Mutational analysis of a minibinder against a C1q-like domain-containing protein

The target is a C1q-like domain-containing protein from Cytobacillus.

Target sequence: MIKIAYDPFGICKWLFTNQSAFRAVRNTNQRVTEDSDVVYTVEQLDINNEYNPETGIFRPKQDGVYSLNAAVGYIPDNLNEGYFITLGFEVNGNLVTQDTEIFPFGEGVTSVSTIIPLQENDSVKVVIRAPDGNIEGEVTRTRFEGALLVRQ

Starting binder sequence: KRRRRKTRIRIKGAGEDAKDAFKDIFKENGFDVSNFREDDGNYSIDIDDDDDDDLDDRIEKVSRKLLKELIKLLKKQ

Backbone model:
């Protein structure tokens, strides 16, 4: 709880402020034919310049506990067959959280989220396993977001 | 040492009568069903895996069986 209701020159701002938040989206399709990294190419928010839209990698600039959330819209090549999508977070090449969602037909939207301790310069990326198709370039569905919850 | 992996498998829109069928599929594939859930015709299970060398293969195998069952159930409707 913050003890100071008024902050004339940044003391409470320092106490209130999460010093890390980002949101990246994709507005063009991304082709998937094998297990792939998801690259969210459009930054809408990146307070500390911690996300790289060319690689799809989030690198925190400080140690802490982070909330991470990612989602994809997906358009499989065959809209009439059932499929499943596995979407996950890799930290330094290690898969730490994943969700598998099963779709009987048609386009899908799936997501994955976690609260996880990270260290400065950890490499965090979103990975997908799905049948041949496209990650949908749709900013309301295809997104990667994160925020620092607890500084360490 | 590796971080603990947390995995969820979800099936949506299967209807309330599919509970036993999906639960049996998880059991037959070696998963602990103590946290298997049904809510309004949607189903999920959480899997904490520390030491299972073949977990990815088992997830894929069970997901294929769940998909077949889901398609079968939807054809009845």
């Amino acid at each position: 709880m913050i003890k100071i209701a008024y902050d004339p020159f940044g003391i409470c701002k320092w106490l209130f402020t999460n010093q890390s938040a980002f949101r990246a989206v994709r507005n063009t399709n991304q082709r998937v034919t094998e297990d792939s990294d998801v690259v969210y190419t459009v930054e809408q928010l990146d307070i500390n310049n911690e996300y790289n839209p060319e690689t799809g990698i989030f690198r925190p600039k400080q140690d802490g506990v982070y909330s991470l959330n990612a989602a994809v819209g997906y358009i499989p090549d065959n809209l009439n067959e059932g499929y499943f999508i596995t979407l996950g977070f890799e930290v330094n090449g290690n898969l730490v959280t994943q969700d598998t969602e099963i779709f009987p037909f048609g386009e899908g939207v799936t997501s994955v989220s976690t609260i996880i301790p990270l260290q400065e310069n950890d490499s965090v990326k979103v990975v997908i396993r799905a049948p041949d198709g496209n990650i949908e370039g749709e900013v309301t569905r295809t997104r990667f977001e994160g925020a620092l919850l607890v500084r360490q | 040492k590796r971080r603990r992996r947390k995995t969820r498998i979800r099936i949506k829109g299967a209807g309330e009568d599919a509970k036993d069928a999906f639960k049996d599929i998880f059991k037959e594939n070696g998963f602990d069903v103590s946290n298997f859930r049904e809510d309004d015709g949607n189903y999920s299970i959480d899997i904490d895996d520390d030491d299972d060398d073949d977990l990815d293969d088992r997830i894929e195998k069970v997901s294929r069986k769940l998909l077949k069952e889901l398609i079968k159930l939807l054809k009845k409707q």

Every judgement of binding below rests on the interface of a predicted structure, so structures and outcomes alike are computed rather than measured.

1. For the R3W/I9S/R10Y variant, the predicted verdict is a far poorer binder than the starting design. Binder R3 originally forms a salt bridge from a loop to target D122, while on strand 1, R10 pairs with target D99 and E101, and I9 grazes target T100 and I102. The variant cannot be placed reliably on the target. Lost charge pairing is a plausible cause, although the mutations cannot be separated.

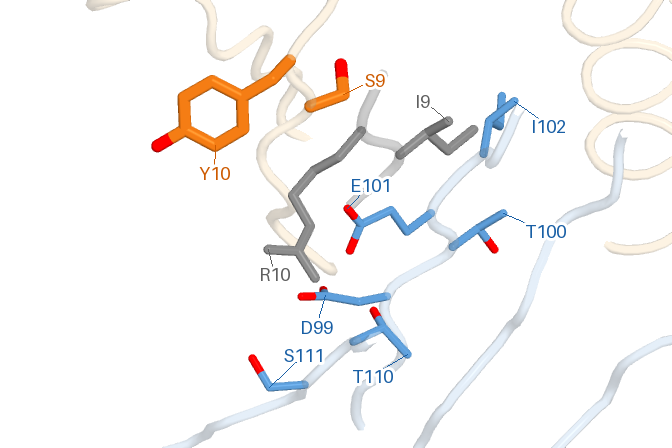
R10Y and I9S overlaid on the earlier pose near target D99, E101 and I102, with old side chains gray, new ones orange and target residues blue. Here and below, any dashes link polar atoms that lie close in one sampled model; some don't hold up in repeat predictions, and the text doesn't count them.

2. If R8K/K12H were made, binding would be expected to be severely compromised. In the starting design, binder R8 makes backbone hydrogen bonds with target Q98 and T100 and rests against D99, while binder K12 forms a salt bridge with target E101. No dependable bound arrangement emerges, so either change along this acidic stretch could be responsible.

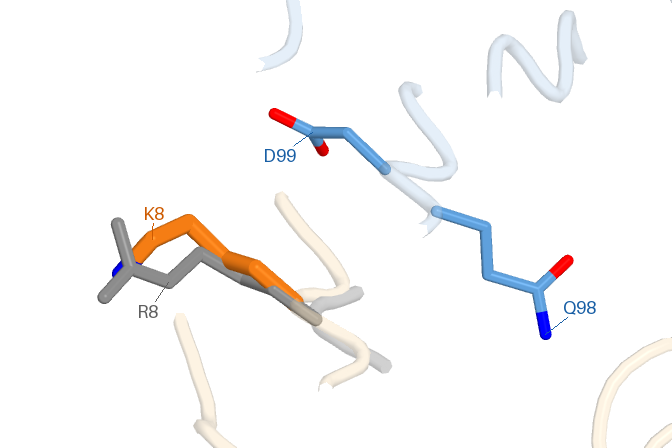
R8K beside target Q98 and D99.

3. Examination of T7V/D40N yields a prediction of enhanced binding. Binder V7 gives up the threonine's hydrogen bond to target Q98 but still lies against it, and binder R5 gains both a hydrogen bond and packing there. Loop position 40 has no persistent target contact before or after. Removing the hydroxyl may free target Q98 for the arginine, though neither mutation is tested alone. This variant becomes the running best.

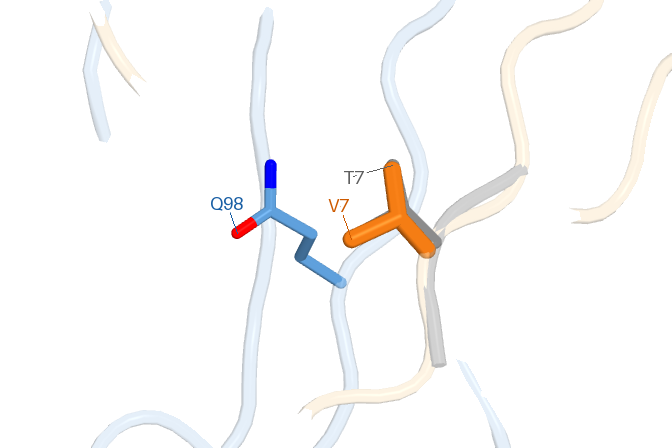
T7V beside target Q98.

4. After K12H/I59L, the binder is predicted to bind more tightly. Binder H12 exchanges the salt bridge with target E101 for a hydrogen bond, pairs its backbone with target I102 and leans on F103. On helix 2, L59 only brushes target Q98. Binder R5 gains a hydrogen bond to the target L95 backbone, and binder E60 trades contact with target F84 for a salt bridge to R129. Histidine may suit this spot by offering a polar group and a flat ring together, which casts suspicion on R8K in variant 2. Both mutations, K12H and I59L, are carried forward.

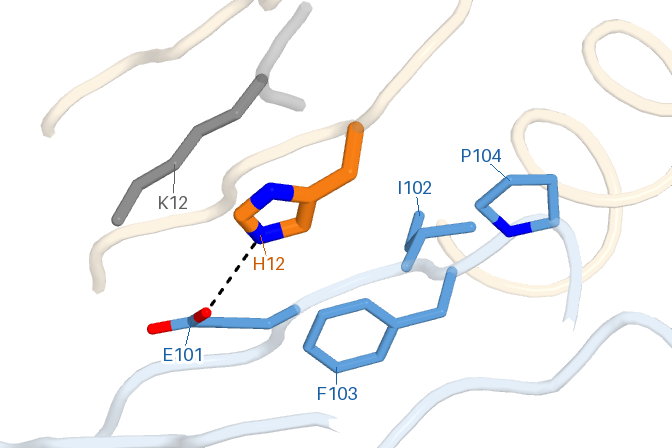
K12H among target E101, I102, F103 and P104.

5. On assessment, R5H/K6H/V7F is predicted to underperform the running best. Binder H5 keeps the hydrogen bond to the target L95 backbone but loses the arginine's hold on Q98. Binder H6 retains backbone pairing with target Q98 and bonds to T97 in place of V96, while binder F7 adds contact with target L95. Shorter reach at position 5 and altered strand pairing may outweigh that gain and the contacts binder R3 recovers around target D122.

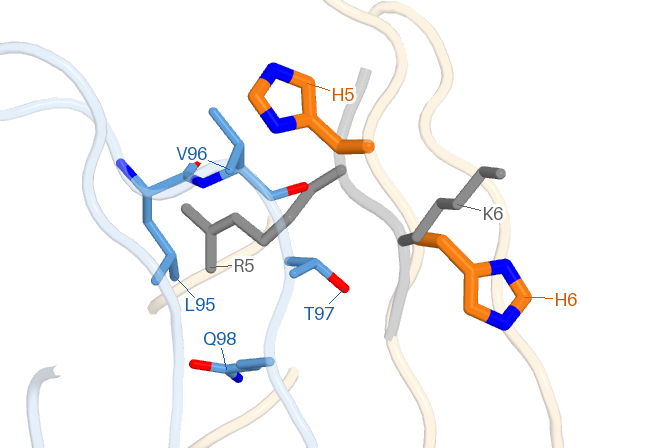
R5H and K6H along target L95 to Q98.

6. For R3S/R5K/L74Q, the computed verdict is a greatly impaired binder. In the running best, R3 hydrogen-bonds to target N94, whereas serine finds no lasting partner. Binder K5 merely skims target L95 and V96, suggesting that positive charge cannot substitute for arginine's hydrogen-bonding guanidinium group. Binder Q74 still meets target P104, so the visible losses lie near the binder's N-terminus.

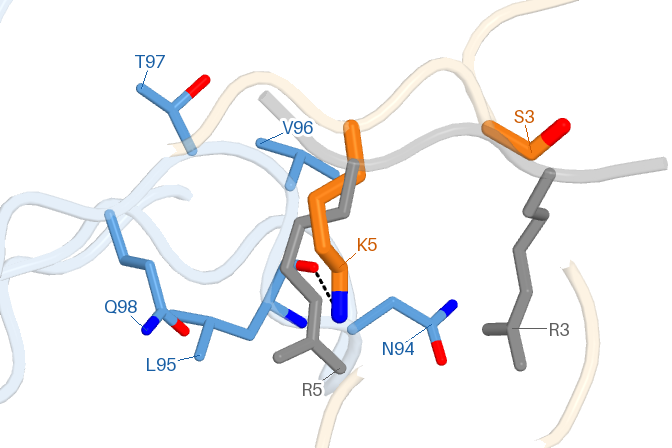
R5K and R3S along target N94 to Q98.

7. With R8N/I9L/R10E, predicted binding would be much weaker. Binder R8 and R10 both form salt bridges with target D99 in the running best, and R10 also pairs with target E101; I9 between them makes only glancing contact. The variant has no trustworthy placement. Removing both positive charges and introducing a carboxylate plausibly turns attraction to this acidic patch into repulsion.

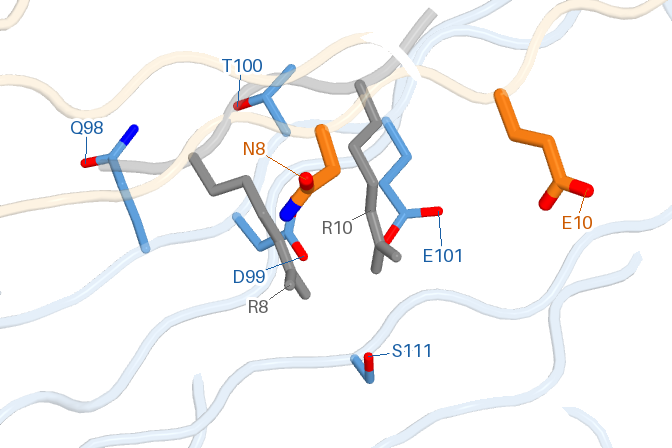
R10E and R8N overlaid on the earlier pose near target D99, E101 and S111.

8. The prediction for R3F/L59Q is sharply reduced binding. Binder F3 leaves target N94 for the hydrophobic V96 and I116, and binder Q59 gains a hydrogen bond to target T100. Meanwhile, binder R5 loses its bond to the target L95 backbone and its packing against V96 and Q98. Those losses may dominate, or a polar residue at position 59 may unsettle helix 2.

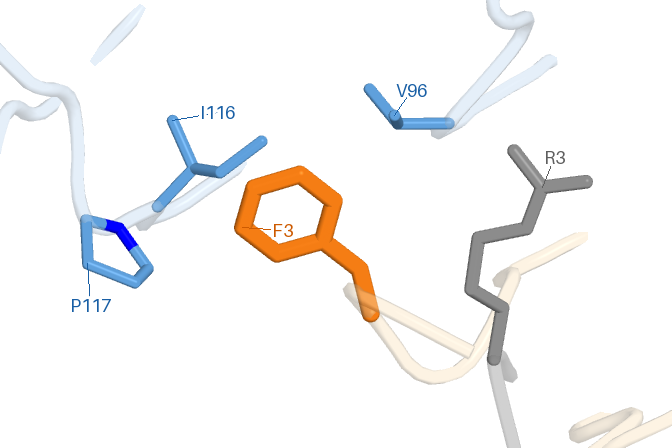
R3F near target V96, I116 and P117, with the old binder overlaid on the new pose.

9. After R8L/L67Y, the binder is predicted to bind far more loosely. Leucine cannot reproduce the salt bridge from binder R8 to target D99 or its hydrogen bond to the target S111 backbone. Binder L67 nestles among target G82, Y83, F84 and I102, where tyrosine may be too bulky. Both explanations are tentative, since the variant yields no credible complex.

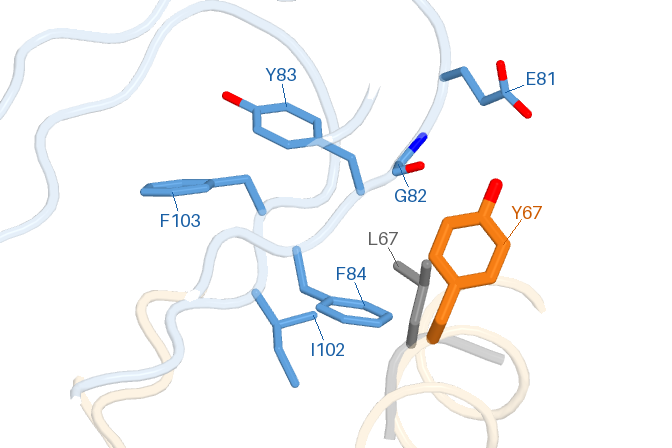
L67Y overlaid on the earlier pose near target G82, Y83, F84 and I102.

10. When assessed, K27E/V33T/S44E outperforms the running best in predicted binding. These binder positions lie in helix 1, a loop and strand 3, respectively, and none engages the target consistently before or after. The only contact change is the loss of the salt bridge between binder R10 and target D99, so the contacts do not explain the gain. All three mutations are carried forward.

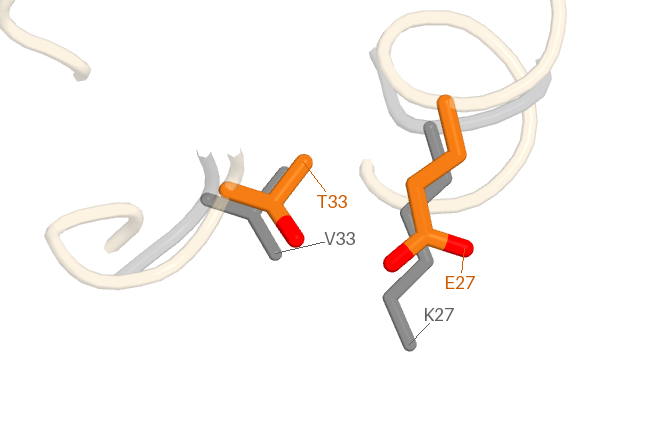
K27E and V33T, with no target residue near enough to be drawn.

11. The R5V/R8K variant receives a predicted verdict of impaired binding. Binder V5 touches only target L95 and lacks the arginine's hydrogen bonds. Binder K8 preserves backbone pairing with target Q98 and T100 but loses the D99 salt bridge and the bond to S111. New contacts, from binder I9 to target T100 and binder D56 to target R129, apparently do not compensate. As in variant 2, lysine seems an incomplete replacement for R8.

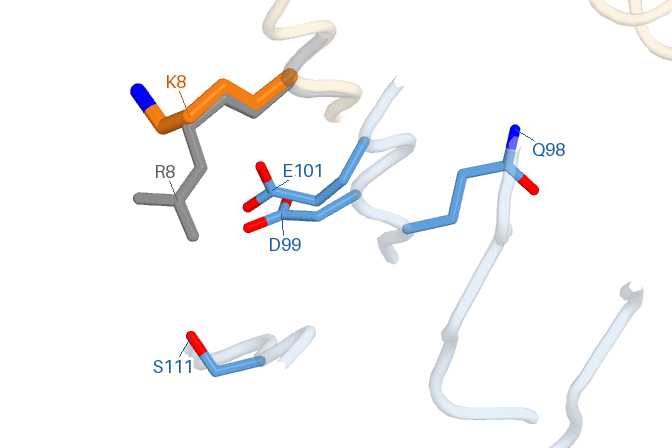
R8K near target Q98, D99, E101 and S111.

12. If V7N/R10Y were introduced, binding would be expected to suffer greatly. In the running best, V7 sits against target Q98, and R10 retains its salt bridge with target E101. The variant has no well-defined binding mode. It shares R10Y with variant 1, which points toward the lost arginine, although a polar residue at position 7 may also contribute.

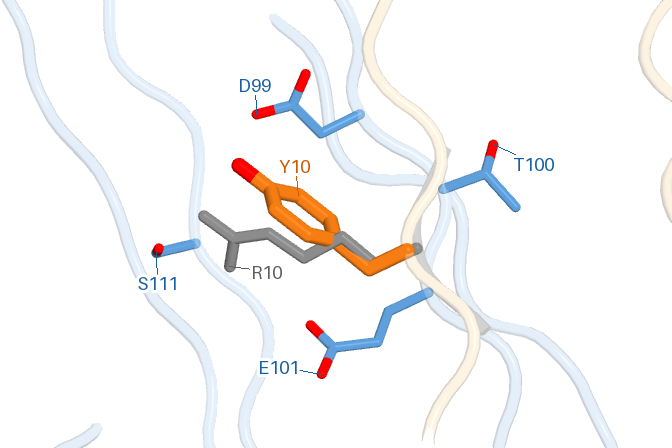
R10Y near target D99, T100, E101 and S111.

13. Examining L67I/L74K gives a prediction of strongly reduced binding. Binder I67 still meets target G82, Y83 and F84 but no longer reaches I102, and binder R64 loses contact with target F84. Binder K74 only grazes target P104 and F105, whereas leucine rests on the proline. Altered branching and added charge may together loosen helix 2 from this largely nonpolar surface.

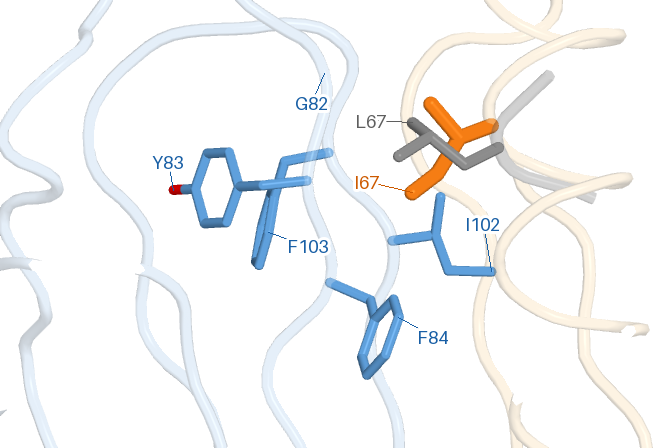
L67I among target G82, Y83, F84, I102 and F103.

14. Following V7I/E60M, the binder is expected to bind much more loosely. Binder E60 lies against target F84 and forms a salt bridge with R129, a pairing unavailable to methionine. Isoleucine at position 7 adds bulk beside target Q98. The variant's placement is too uncertain to show which change matters more.

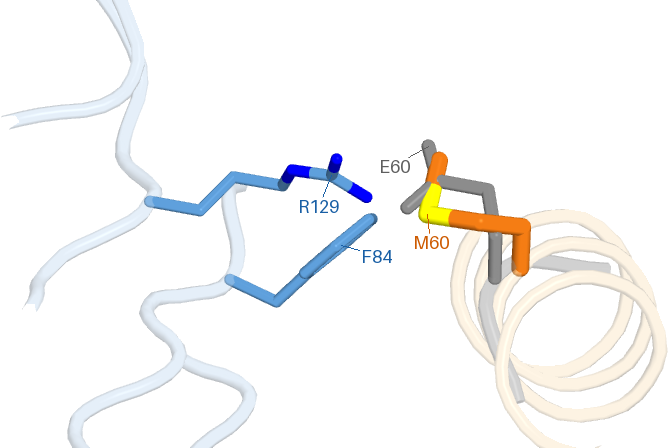
E60M overlaid on the earlier pose near target F84 and R129.

15. Assessment of K6L/S63T/L67M puts its modelled binding far below that of the running best. Binder L6 keeps the backbone bonds to target V96 and Q98, M67 meets the same target residues as leucine, and T63 adds contact with target I102. Only the bond from binder R5 to the target L95 backbone disappears, so the contacts leave the size of the decline unexplained.

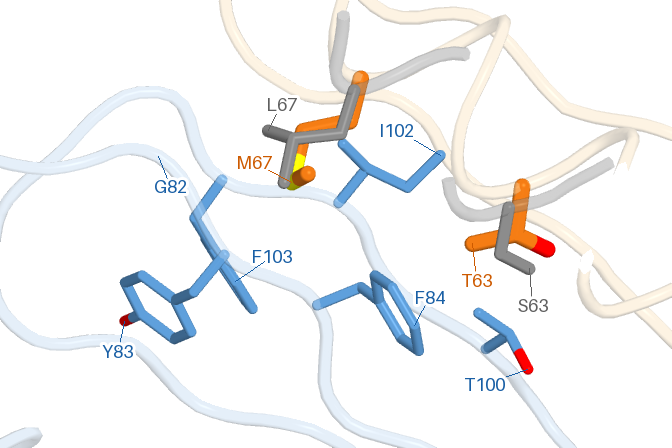
L67M and S63T near target G82, Y83, F84 and I102.

16. For V7F/R10S/D51I, the predicted verdict is a severely impaired binder. Serine cannot maintain the salt bridge from binder R10 to target E101, phenylalanine enlarges the side chain facing target Q98, and D51I removes a loop charge that lightly touches target L95. No reliable complex is obtained. The result agrees with the other R10 replacements without isolating that position.

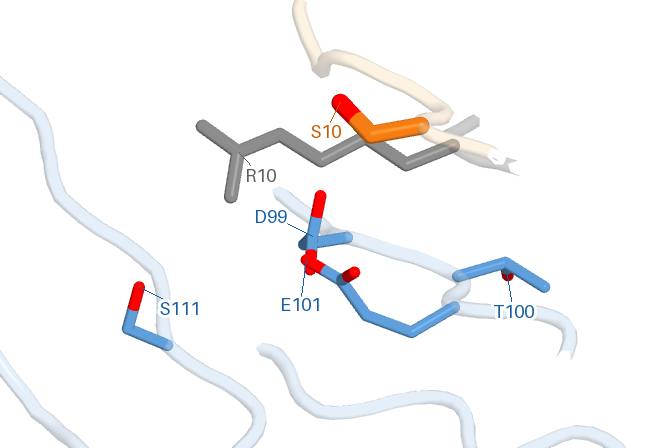
R10S overlaid on the earlier pose near target D99, T100, E101 and S111.

The best design overall is variant 10, which carries T7V/K12H/K27E/V33T/D40N/S44E/I59L. It is predicted to bind far better than the starting design, and its interface is modelled with confidence.

Final binder sequence: KRRRRKVRIRIHGAGEDAKDAFKDIFEENGFDTSNFREDNGNYEIDIDDDDDDDLDDRLEKVSRKLLKELIKLLKKQ

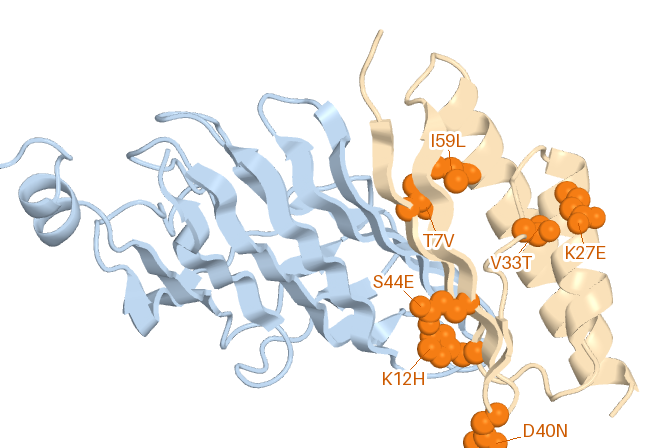
The whole final complex, with the target pale blue, the binder pale orange and side chains that differ from the start as orange spheres.

The predictions favor a binder whose strand 1 pairs with the target backbone from V96 to I102, through binder positions 6, 8, 10 and 12. Along this strand they favor arginine at position 5 for target L95 and Q98, and at positions 8 and 10 for the acidic target D99 and E101. A compact valine at 7 and a histidine at 12, beside target Q98 and F103 respectively, accompany improvements. On helix 2, the favored arrangement has E60 opposite target R129, S63 and R64 against target F84, and leucines at 66, 67, 70 and 74 covering the patch around target F84, I102 and P104.

The predictions disfavor replacing the binder's interface arginines, even with lysine at 5 or 8, enlarging V7, reshaping L67 or making position 74 polar. Because every variant combines mutations, these preferences remain inferences, best supported where they recur, at binder R5, R8, R10 and L67.